# Fitting a minibinder to a dioxygenase beta subunit

The surface covered in this run combines a helix, short stretches of strand and neighbouring loops, with aromatic and aliphatic side chains lying among charged ones. It belongs to the beta subunit of an aromatic-ring-hydroxylating dioxygenase from Alcaligenaceae. All structures and binding changes described here were computed, and none was measured.

Target sequence: MKMIAPDAELRTNIEDFLIAEARMLDQRRFEEWASLFTEDGYYWAPSKPEQQDPWNEVSLFFDDREIMENRIARLRHPKIYAQLPASRAVRQISNIKIDDHEEGGLIQAHSTFFMFEHRPTLPHPVERIFAGHVTHCLLRSDGTFKIASKKVLIANCDAVHDPMFVYF

Starting binder, 75 residues: SREEEKRRFKKIKKRLSDEDFEKIKEIYLRRFGALPAKRFLLNLEKEGIINEEDRKFILKQLFGGYLDEEFLKDR

Structure prediction before any mutation:
Amino acid sequence: MKMIAPDAELRTNIEDFLIAEARMLDQRRFEEWASLFTEDGYYWAPSKPEQQDPWNEVSLFFDDREIMENRIARLRHPKIYAQLPASRAVRQISNIKIDDHEEGGLIQAHSTFFMFEHRPTLPHPVERIFAGHVTHCLLRSDGTFKIASKKVLIANCDAVHDPMFVYF
Amino acid sequence: SREEEKRRFKKIKKRLSDEDFEKIKEIYLRRFGALPAKRFLLNLEKEGIINEEDRKFILKQLFGGYLDEEFLKDR
């Protein structure tokens, strides 16, 4: 039996999940977003297109749940807002491809995104565009999914970046 | 408060070797992925140089709070 035909409903459910995740991030619902990760889940954004090992080479992000909670708390800190105004982001998700087999109950979903970030700083606002390739490693859970890992390879990952005030 | 955070970090800094303190500064200045930094701090905890509360405090300062360069100056 091939896995081709049974994936239509699965594809729709994964698409809905990715759209919901994107809305959480755009709406700055970071705590809800972090809760989508499994307890031992992680978030990885390489700093080079060819990076293979996040432990031994510097990454833009390589966070577990505890680190994500700390970064999110920083984004909520009132003193941070007085110095670094909150970013407003809009992103689009497209080009969704789901691998045709599950391994250990995990499903790999690939997508691309474009994101516009507006930071209303003074004297002039700072605006950034990000685009990249995303791999979600998803675990089926209670009629939806949890994220076991998320890898985000932005097109300019090896450029010099100002500090990140968003998650992708 | 910020004054309490400065005092706590100053106490921790006195227990760190110069090499370990320089590594914490490097982590802060590079603002890179956090798990290798957490692993480094867990190793300091395993060696008894810092305790669990110190590790969580340092992680919060590096990634969760605004830690300006004044915290990291040699004192």
């Amino acid at each position: 039996m091939k896995m081709i035909a049974p994936d239509a409903e699965l594809r729709t459910n994964i698409e809905d999940f990715l759209i919901a995740e994107a809305r959480m991030l755009d709406q700055r619902r970071f705590e809800e977003w972090a809760s989508l990760f499994t307890e031992d889940g992680y978030y990885w954004a390489p700093s080079k297109p060819e990076q293979q090992d996040p432990w031994n080479e510097v990454s833009l992000f390589f966070d577990d749940r505890e680190i994500m909670e700390n970064r999110i708390a920083r984004l909520r800190h009132p003193k941070i807002y007085a110095q670094l105004p909150a970013s407003r982001a809009v992103r689009q998700i497209s080009n969704i491809k789901i691998d045709d087999h599950e391994e250990g109950g995990l499903i790999q979903a690939h997508s691309t995104f474009f994101m516009f970030e507006h930071r209303p700083t003074l004297p002039h606002p700072v605006e950034r565009i990000f685009a990249g390739h995303v791999t979600h490693c998803l675990l089926r859970s209670d009629g939806t999914f949890k994220i076991a890992s998320k890898k985000v390879l932005i097109a300019n990952c090896d450029a010099v970046h100002d500090p990140m005030f968003v998650y992708f | 408060s910020r004054e309490e955070e400065k005092r706590r970090f100053k106490k921790i800094k006195k227990r760190l070797s110069d090499e370990d303190f320089e590594k914490i500064k490097e982590i802060y200045l590079r603002r890179f992925g956090a798990l290798p930094a957490k692993r480094f701090l867990l190793n300091l905890e395993k060696e008894g140089i810092i305790n669990e509360e110190d590790r969580k405090f340092i992680l919060k300062q590096l990634f969760g709070g605004y830690l300006d360069e004044e915290f990291l100056k040699d004192r």

Each mutant was compared with the baseline, the best design up to that point. Substitutions always refer to the binder.

## 1. Y66Q

Binder Y66, in the loop after helix 4, rested against target I80. With Y66Q, the modelled interaction got far weaker. The mutant could not be placed reliably, so its contacts are unknown. Glutamine probably lacks the broad ring surface needed to cover this part of the target.

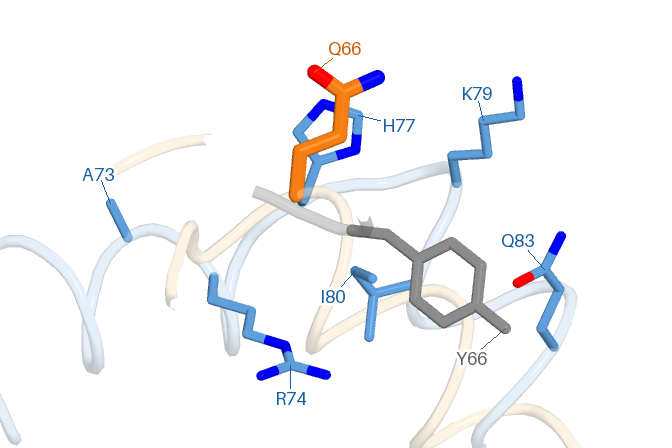
Y66Q laid onto the baseline pose near target H77, K79, I80 and Q83, with the old side chain gray, the new one orange and target residues blue. Dashes in these pictures mark polar contacts in a single prediction; the text goes by what most predictions agree on, which may be fewer bonds.

## 2. G33P+L59R+K60Q+G64K

In binder helix 4, L59 lay against target E66 and I67, K60 grazed target N70, and G64 made a backbone hydrogen bond with target R74. The loop residue G33 had no lasting contact. Computed binding went down sharply, and no dependable pose emerged. Placing positive charges near the target's hydrophobic I67 and cationic R74 could have been costly, as could stiffening the loop with proline, but these effects cannot be separated.

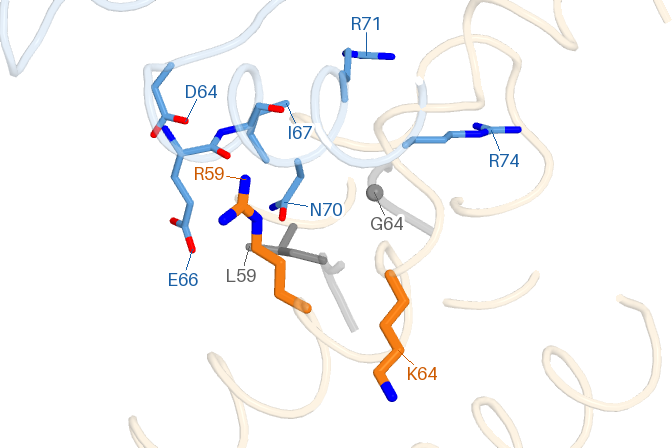
L59R and G64K laid onto the baseline pose near target E66, I67, N70 and R74.

## 3. R2D+K13V+F32K+L35M

Binder R2 and K13, in helix 1, made no steady contact, and F32 in the loop only brushed target V58. L35, in helix 3, sat against target W55, F62, D63 and D64, with a backbone hydrogen bond to F62. This mutant came out ahead in the prediction, and all its substitutions were carried forward.

D2 formed a salt bridge with target K79, M35 kept the leucine's contacts, and V13 stayed off the interface. K32 leaned on target V58, while its backbone and that of binder R31 bonded to target R71. The backbone of binder G65 bonded to target R74, although binder R55 lost its salt bridge to target E66. Better charge matching and a better seated loop are both plausible explanations.

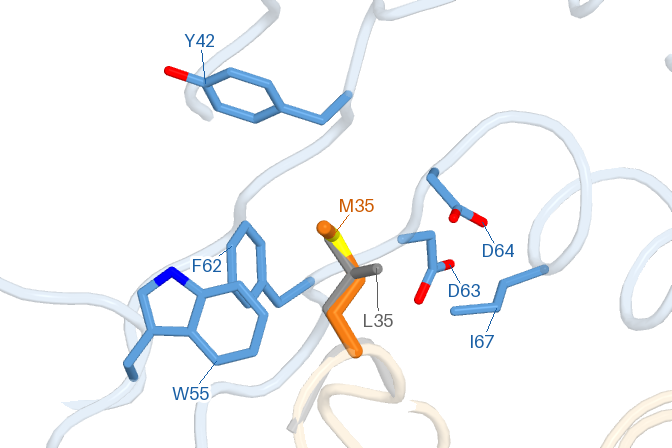
L35M beside target W55, F62, D63 and D64.

## 4. R31Q

Binder R31 bonded through its backbone to target R71 and lay against target R74, despite their like charges. Glutamine here gave a predicted loss. Q31 held no steady contact, and the binder loop lost its hydrogen bonds from K32 to target R71 and from G33 to target S59. Binder R55 regained target E66, but in this background the loop's loosening apparently outweighed that and any relief of repulsion.

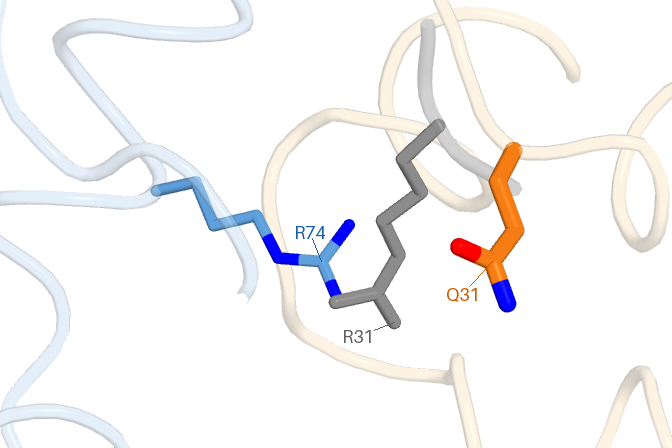
R31Q beside target R74.

## 5. A34G

At the start of helix 3, binder A34 touched target I67 and shared a backbone hydrogen bond with target F62. A34G ranked better and became the baseline. The glycine itself made only light contact, but binder G33 took over the bond to target F62, K32 reached target L60, and binder F63 settled on target I67. K32 gave up its bond to target R71. Removing the methyl group probably gave the neighbours room or freedom to fit more closely.

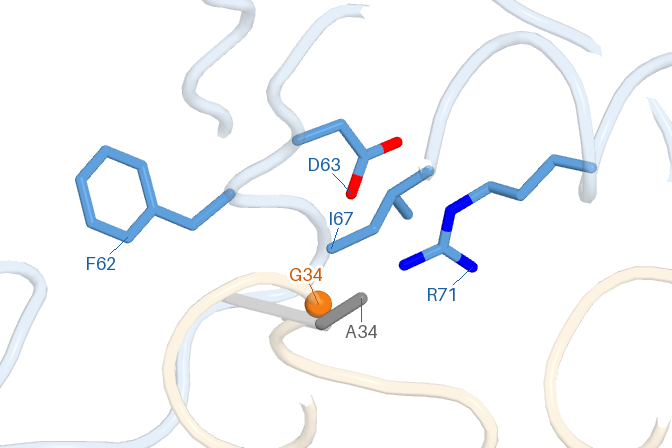
A34G among target F62, D63, I67 and R71.

## 6. P36T+K60Y+F63W+Y66F

Binder P36 rested on target W55 and F62, K60 on target N70, and F63 on target I67 and R71. Y66 now lay along target H77 and K79 and hydrogen-bonded to target Q83. The modelled interaction got weaker, so the baseline stood.

T36 made only glancing contacts, Y60 stayed on target N70, and W63 left target I67 for N70 while keeping R71. F66 still covered the target's H77 and K79, along with I80, but had no hydroxyl for Q83. Poorer packing or that missing bond could account for the result.

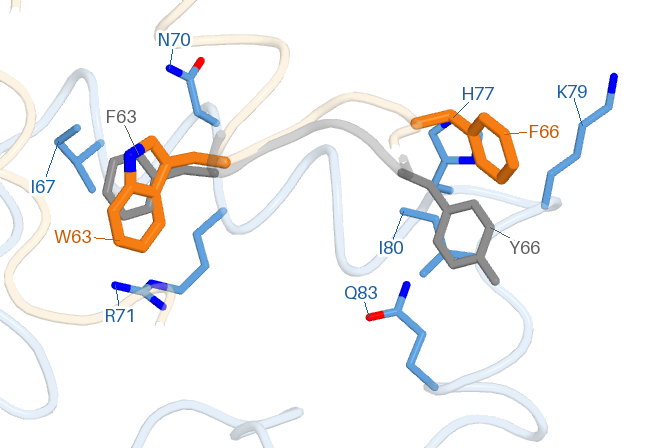
F63W and Y66F near target I67, N70, R71, H77, K79 and Q83.

## 7. R31Q with G34

In the baseline containing G34, binder R31 still contacted target R71 and R74. This time R31Q left computed binding essentially unchanged and was not kept. Q31 hydrogen-bonded to target R74, as did the backbone of binder F63, while binder K32 lost target L60. These changes may have cancelled, suggesting that glutamine's effect depends on the surrounding loop.

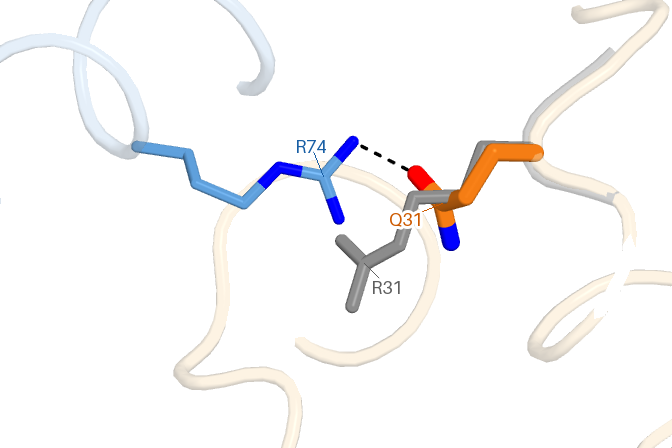
R31Q next to target R74.

## 8. P36N+K56H

Binder P36 lay against target W55 and F62, while K56 in helix 4 scarcely reached target E66. The pair produced a predicted gain and joined the baseline.

N36 hydrogen-bonded to the backbone of target P54, and H56 to target E66. The backbone bond with target F62 returned from binder G33 to G34. Binder L59 shifted from target E66 onto I67 and made a backbone bond to target N70. Well-placed polar groups seem to have repaid the loss of proline packing, though neither substitution was tested alone.

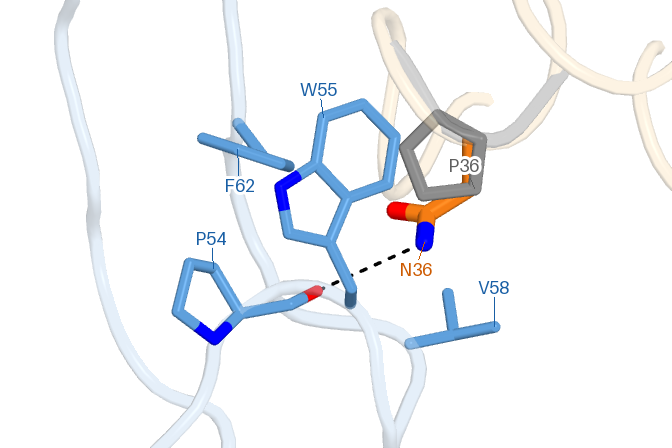
P36N near target P54, W55, V58 and F62.

## 9. D2R+G33A+M35L+N51D

Binder D2 paired with target K79, G33 shared a backbone bond with target S59, and M35 covered the target's W55 and F62 patch. N51, in a loop, had no lasting contact. The mutant came out behind in the prediction.

R2 put a positive charge near target K79, A33 lost the bond to target S59, and binder L59 lost its bond to target N70. L35 reproduced methionine's contacts and D51 stayed off the interface, so positions 2 and 33 are the likelier causes.

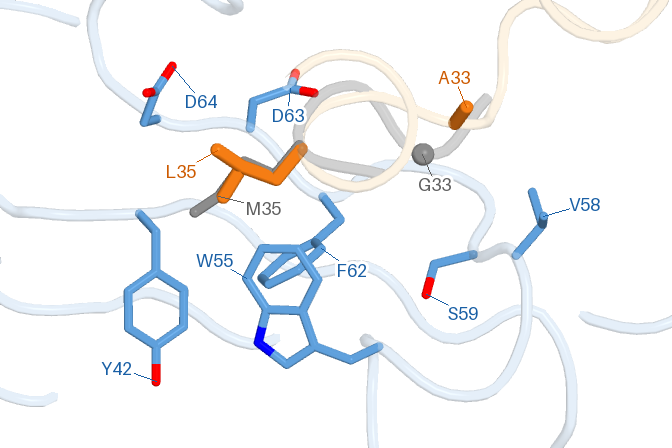
M35L and G33A near target W55, V58, S59 and F62.

## 10. E5L+E53D

Neither binder E5 in helix 1 nor E53 in helix 4 engaged the target. The mutant ranked about level with the baseline and was set aside. The new side chains made no steady contacts either, which probably explains the indifference.

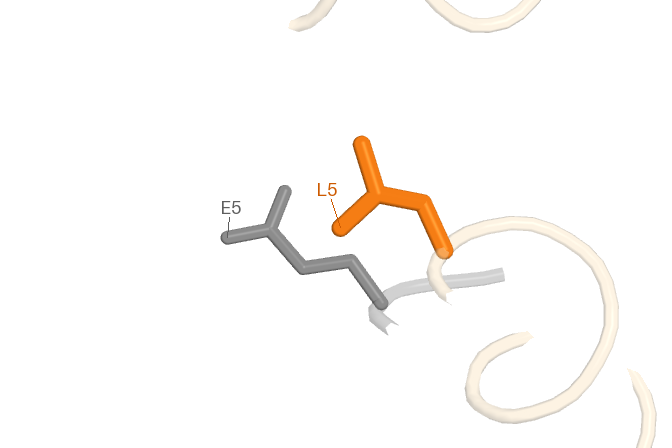
E5L, with no target residue close enough to be drawn.

## 11. L59F+F63H

Binder L59 and F63 both pressed against target I67, with L59 also bonding to target N70 and F63 touching target R71. The predicted loss was large. F59 kept target I67, but H63 only skimmed target N70, R71 and R74. The bonds from binder G34 to target F62 and from H56 to target E66 disappeared. A bulkier residue beside a more polar one may have unseated helix 4, disturbing contacts farther away.

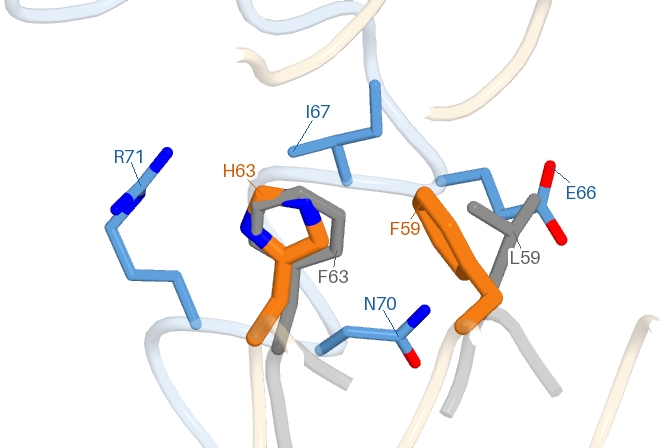
L59F and F63H near target E66, I67, N70 and R71.

## 12. N36L+K60H+F63W+G64W

Binder N36 bonded to target P54, F63 lay on target I67 and R71, and K60 and G64 made light contact with the target helix around N70. This combination ranked far worse, with no trustworthy pose. Leucine cannot make asparagine's side-chain hydrogen bond, and adjacent tryptophans may have crowded the target helix, but both explanations are conjecture.

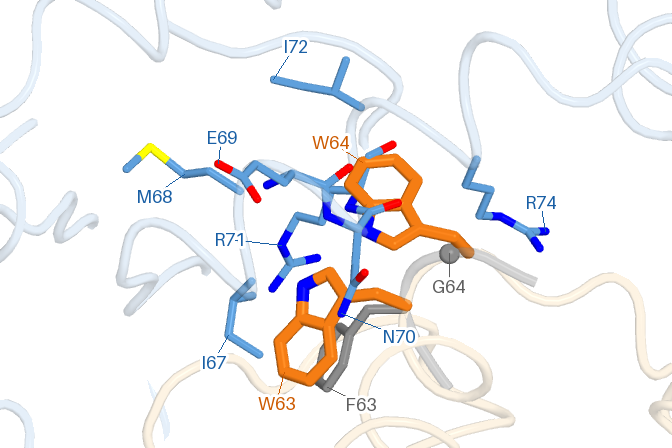
F63W and G64W laid onto the baseline pose near target I67, N70, R71 and R74.

## 13. N36L+R39A+F63R+G65A

Besides N36 at target P54 and F63 at target I67 and R71, this mutant altered binder R39, which lay on target W55, and G65, whose backbone bonded to target R74. Computed binding fell steeply, and the binder again had no reliable placement. Alanine probably left the target's W55 less covered, while R63 would bring like charge toward target R71. No single substitution can be blamed.

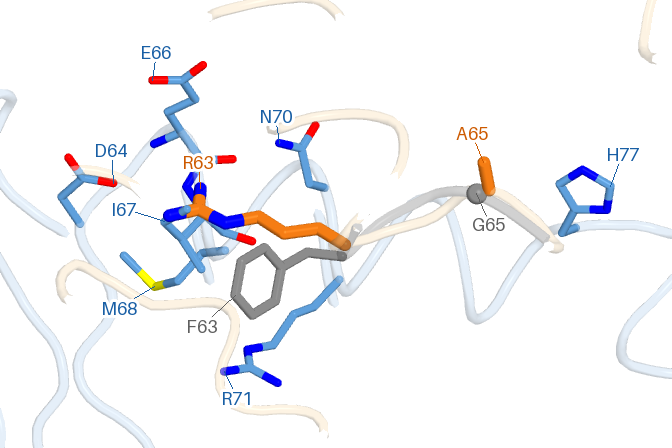
F63R and G65A laid onto the baseline pose near target I67, N70, R71 and H77.

## 14. R31Q with N36 and H56

Binder R31 retained its backbone bond to target R71 and its contact with target R74. The modelled interaction was about as strong with glutamine, and the baseline stayed. Q31 kept the R71 bond, hydrogen-bonded to R74 and touched target P163. The backbones of binder L62 and F63 also bonded to target R74, while binder L59 lost its bond to target N70. The added contacts do not explain the flat result.

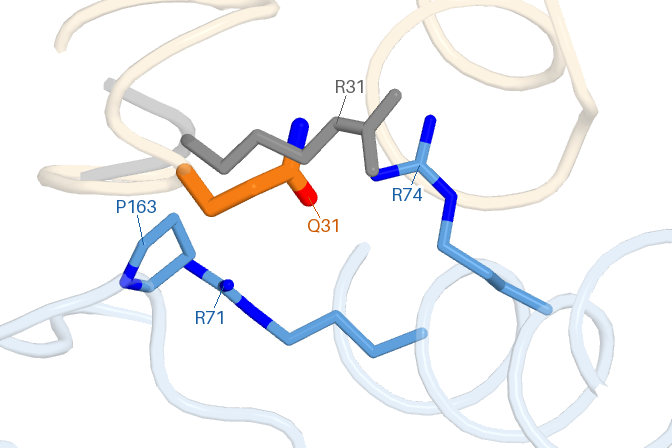
R31Q near target R71, R74 and P163.

## 15. E5L+R31Q

Binder E5 had no steady target contact, whereas R31 met target R71 and R74. Replacing both made no appreciable predicted difference, and neither substitution was kept. L5 remained uninvolved, Q31 bonded to both target arginines, and binder L59 again lost its bond to target N70. Either residue at position 31 seemed adequate in this background.

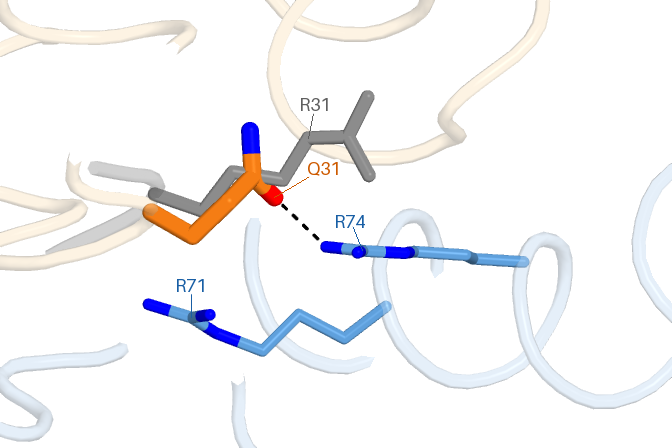
R31Q beside target R71 and R74.

## What this target wants

The best design was mutant 8, carrying R2D+K13V+F32K+A34G+L35M+P36N+K56H relative to the start. It ranked far better than the starting binder, with a confidently predicted interface.

Final sequence: SDEEEKRRFKKIVKRLSDEDFEKIKEIYLRRKGGMNAKRFLLNLEKEGIINEEDRHFILKQLFGGYLDEEFLKDR

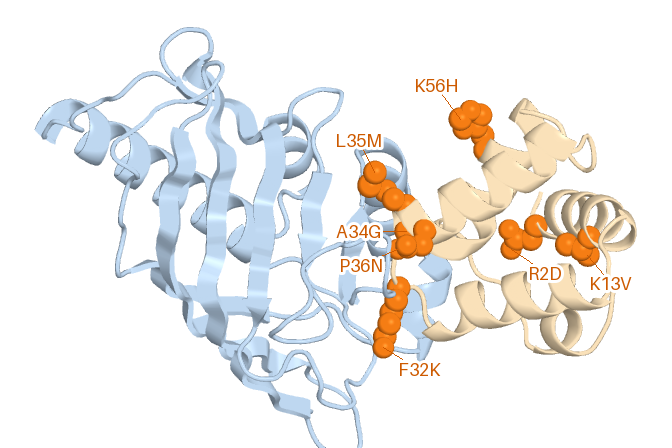
The final complex, with the target pale blue, the binder pale orange and side chains that differ from the start shown as orange spheres.

The predictions favor close backbone contact with target S59 and F62, here supplied by binder G33 and G34. The target's W55 and F62 patch suits methionine or leucine at binder position 35, with R39 also covering W55. Binder K32 lies over target V58 and L60, while position 31 accepts arginine or, in the later backgrounds, glutamine.

Along the target helix, the predictions favor binder L59 and F63 over target I67, and glycines at 64 and 65 near target R74. Binder position 66 appears to need a ring, with tyrosine also able to bond to target Q83.

Around these contacts, the favored design matches polar partners: binder D2 with target K79, N36 with the backbone of target P54, K38 with target D64 and E66, and H56 with target E66.

The predictions argue against glutamine at binder position 66. They also disfavor extra bulk or charge at 59, 63 and 64, histidine at 63, and positive charge facing target K79, although that evidence comes only from combined substitutions.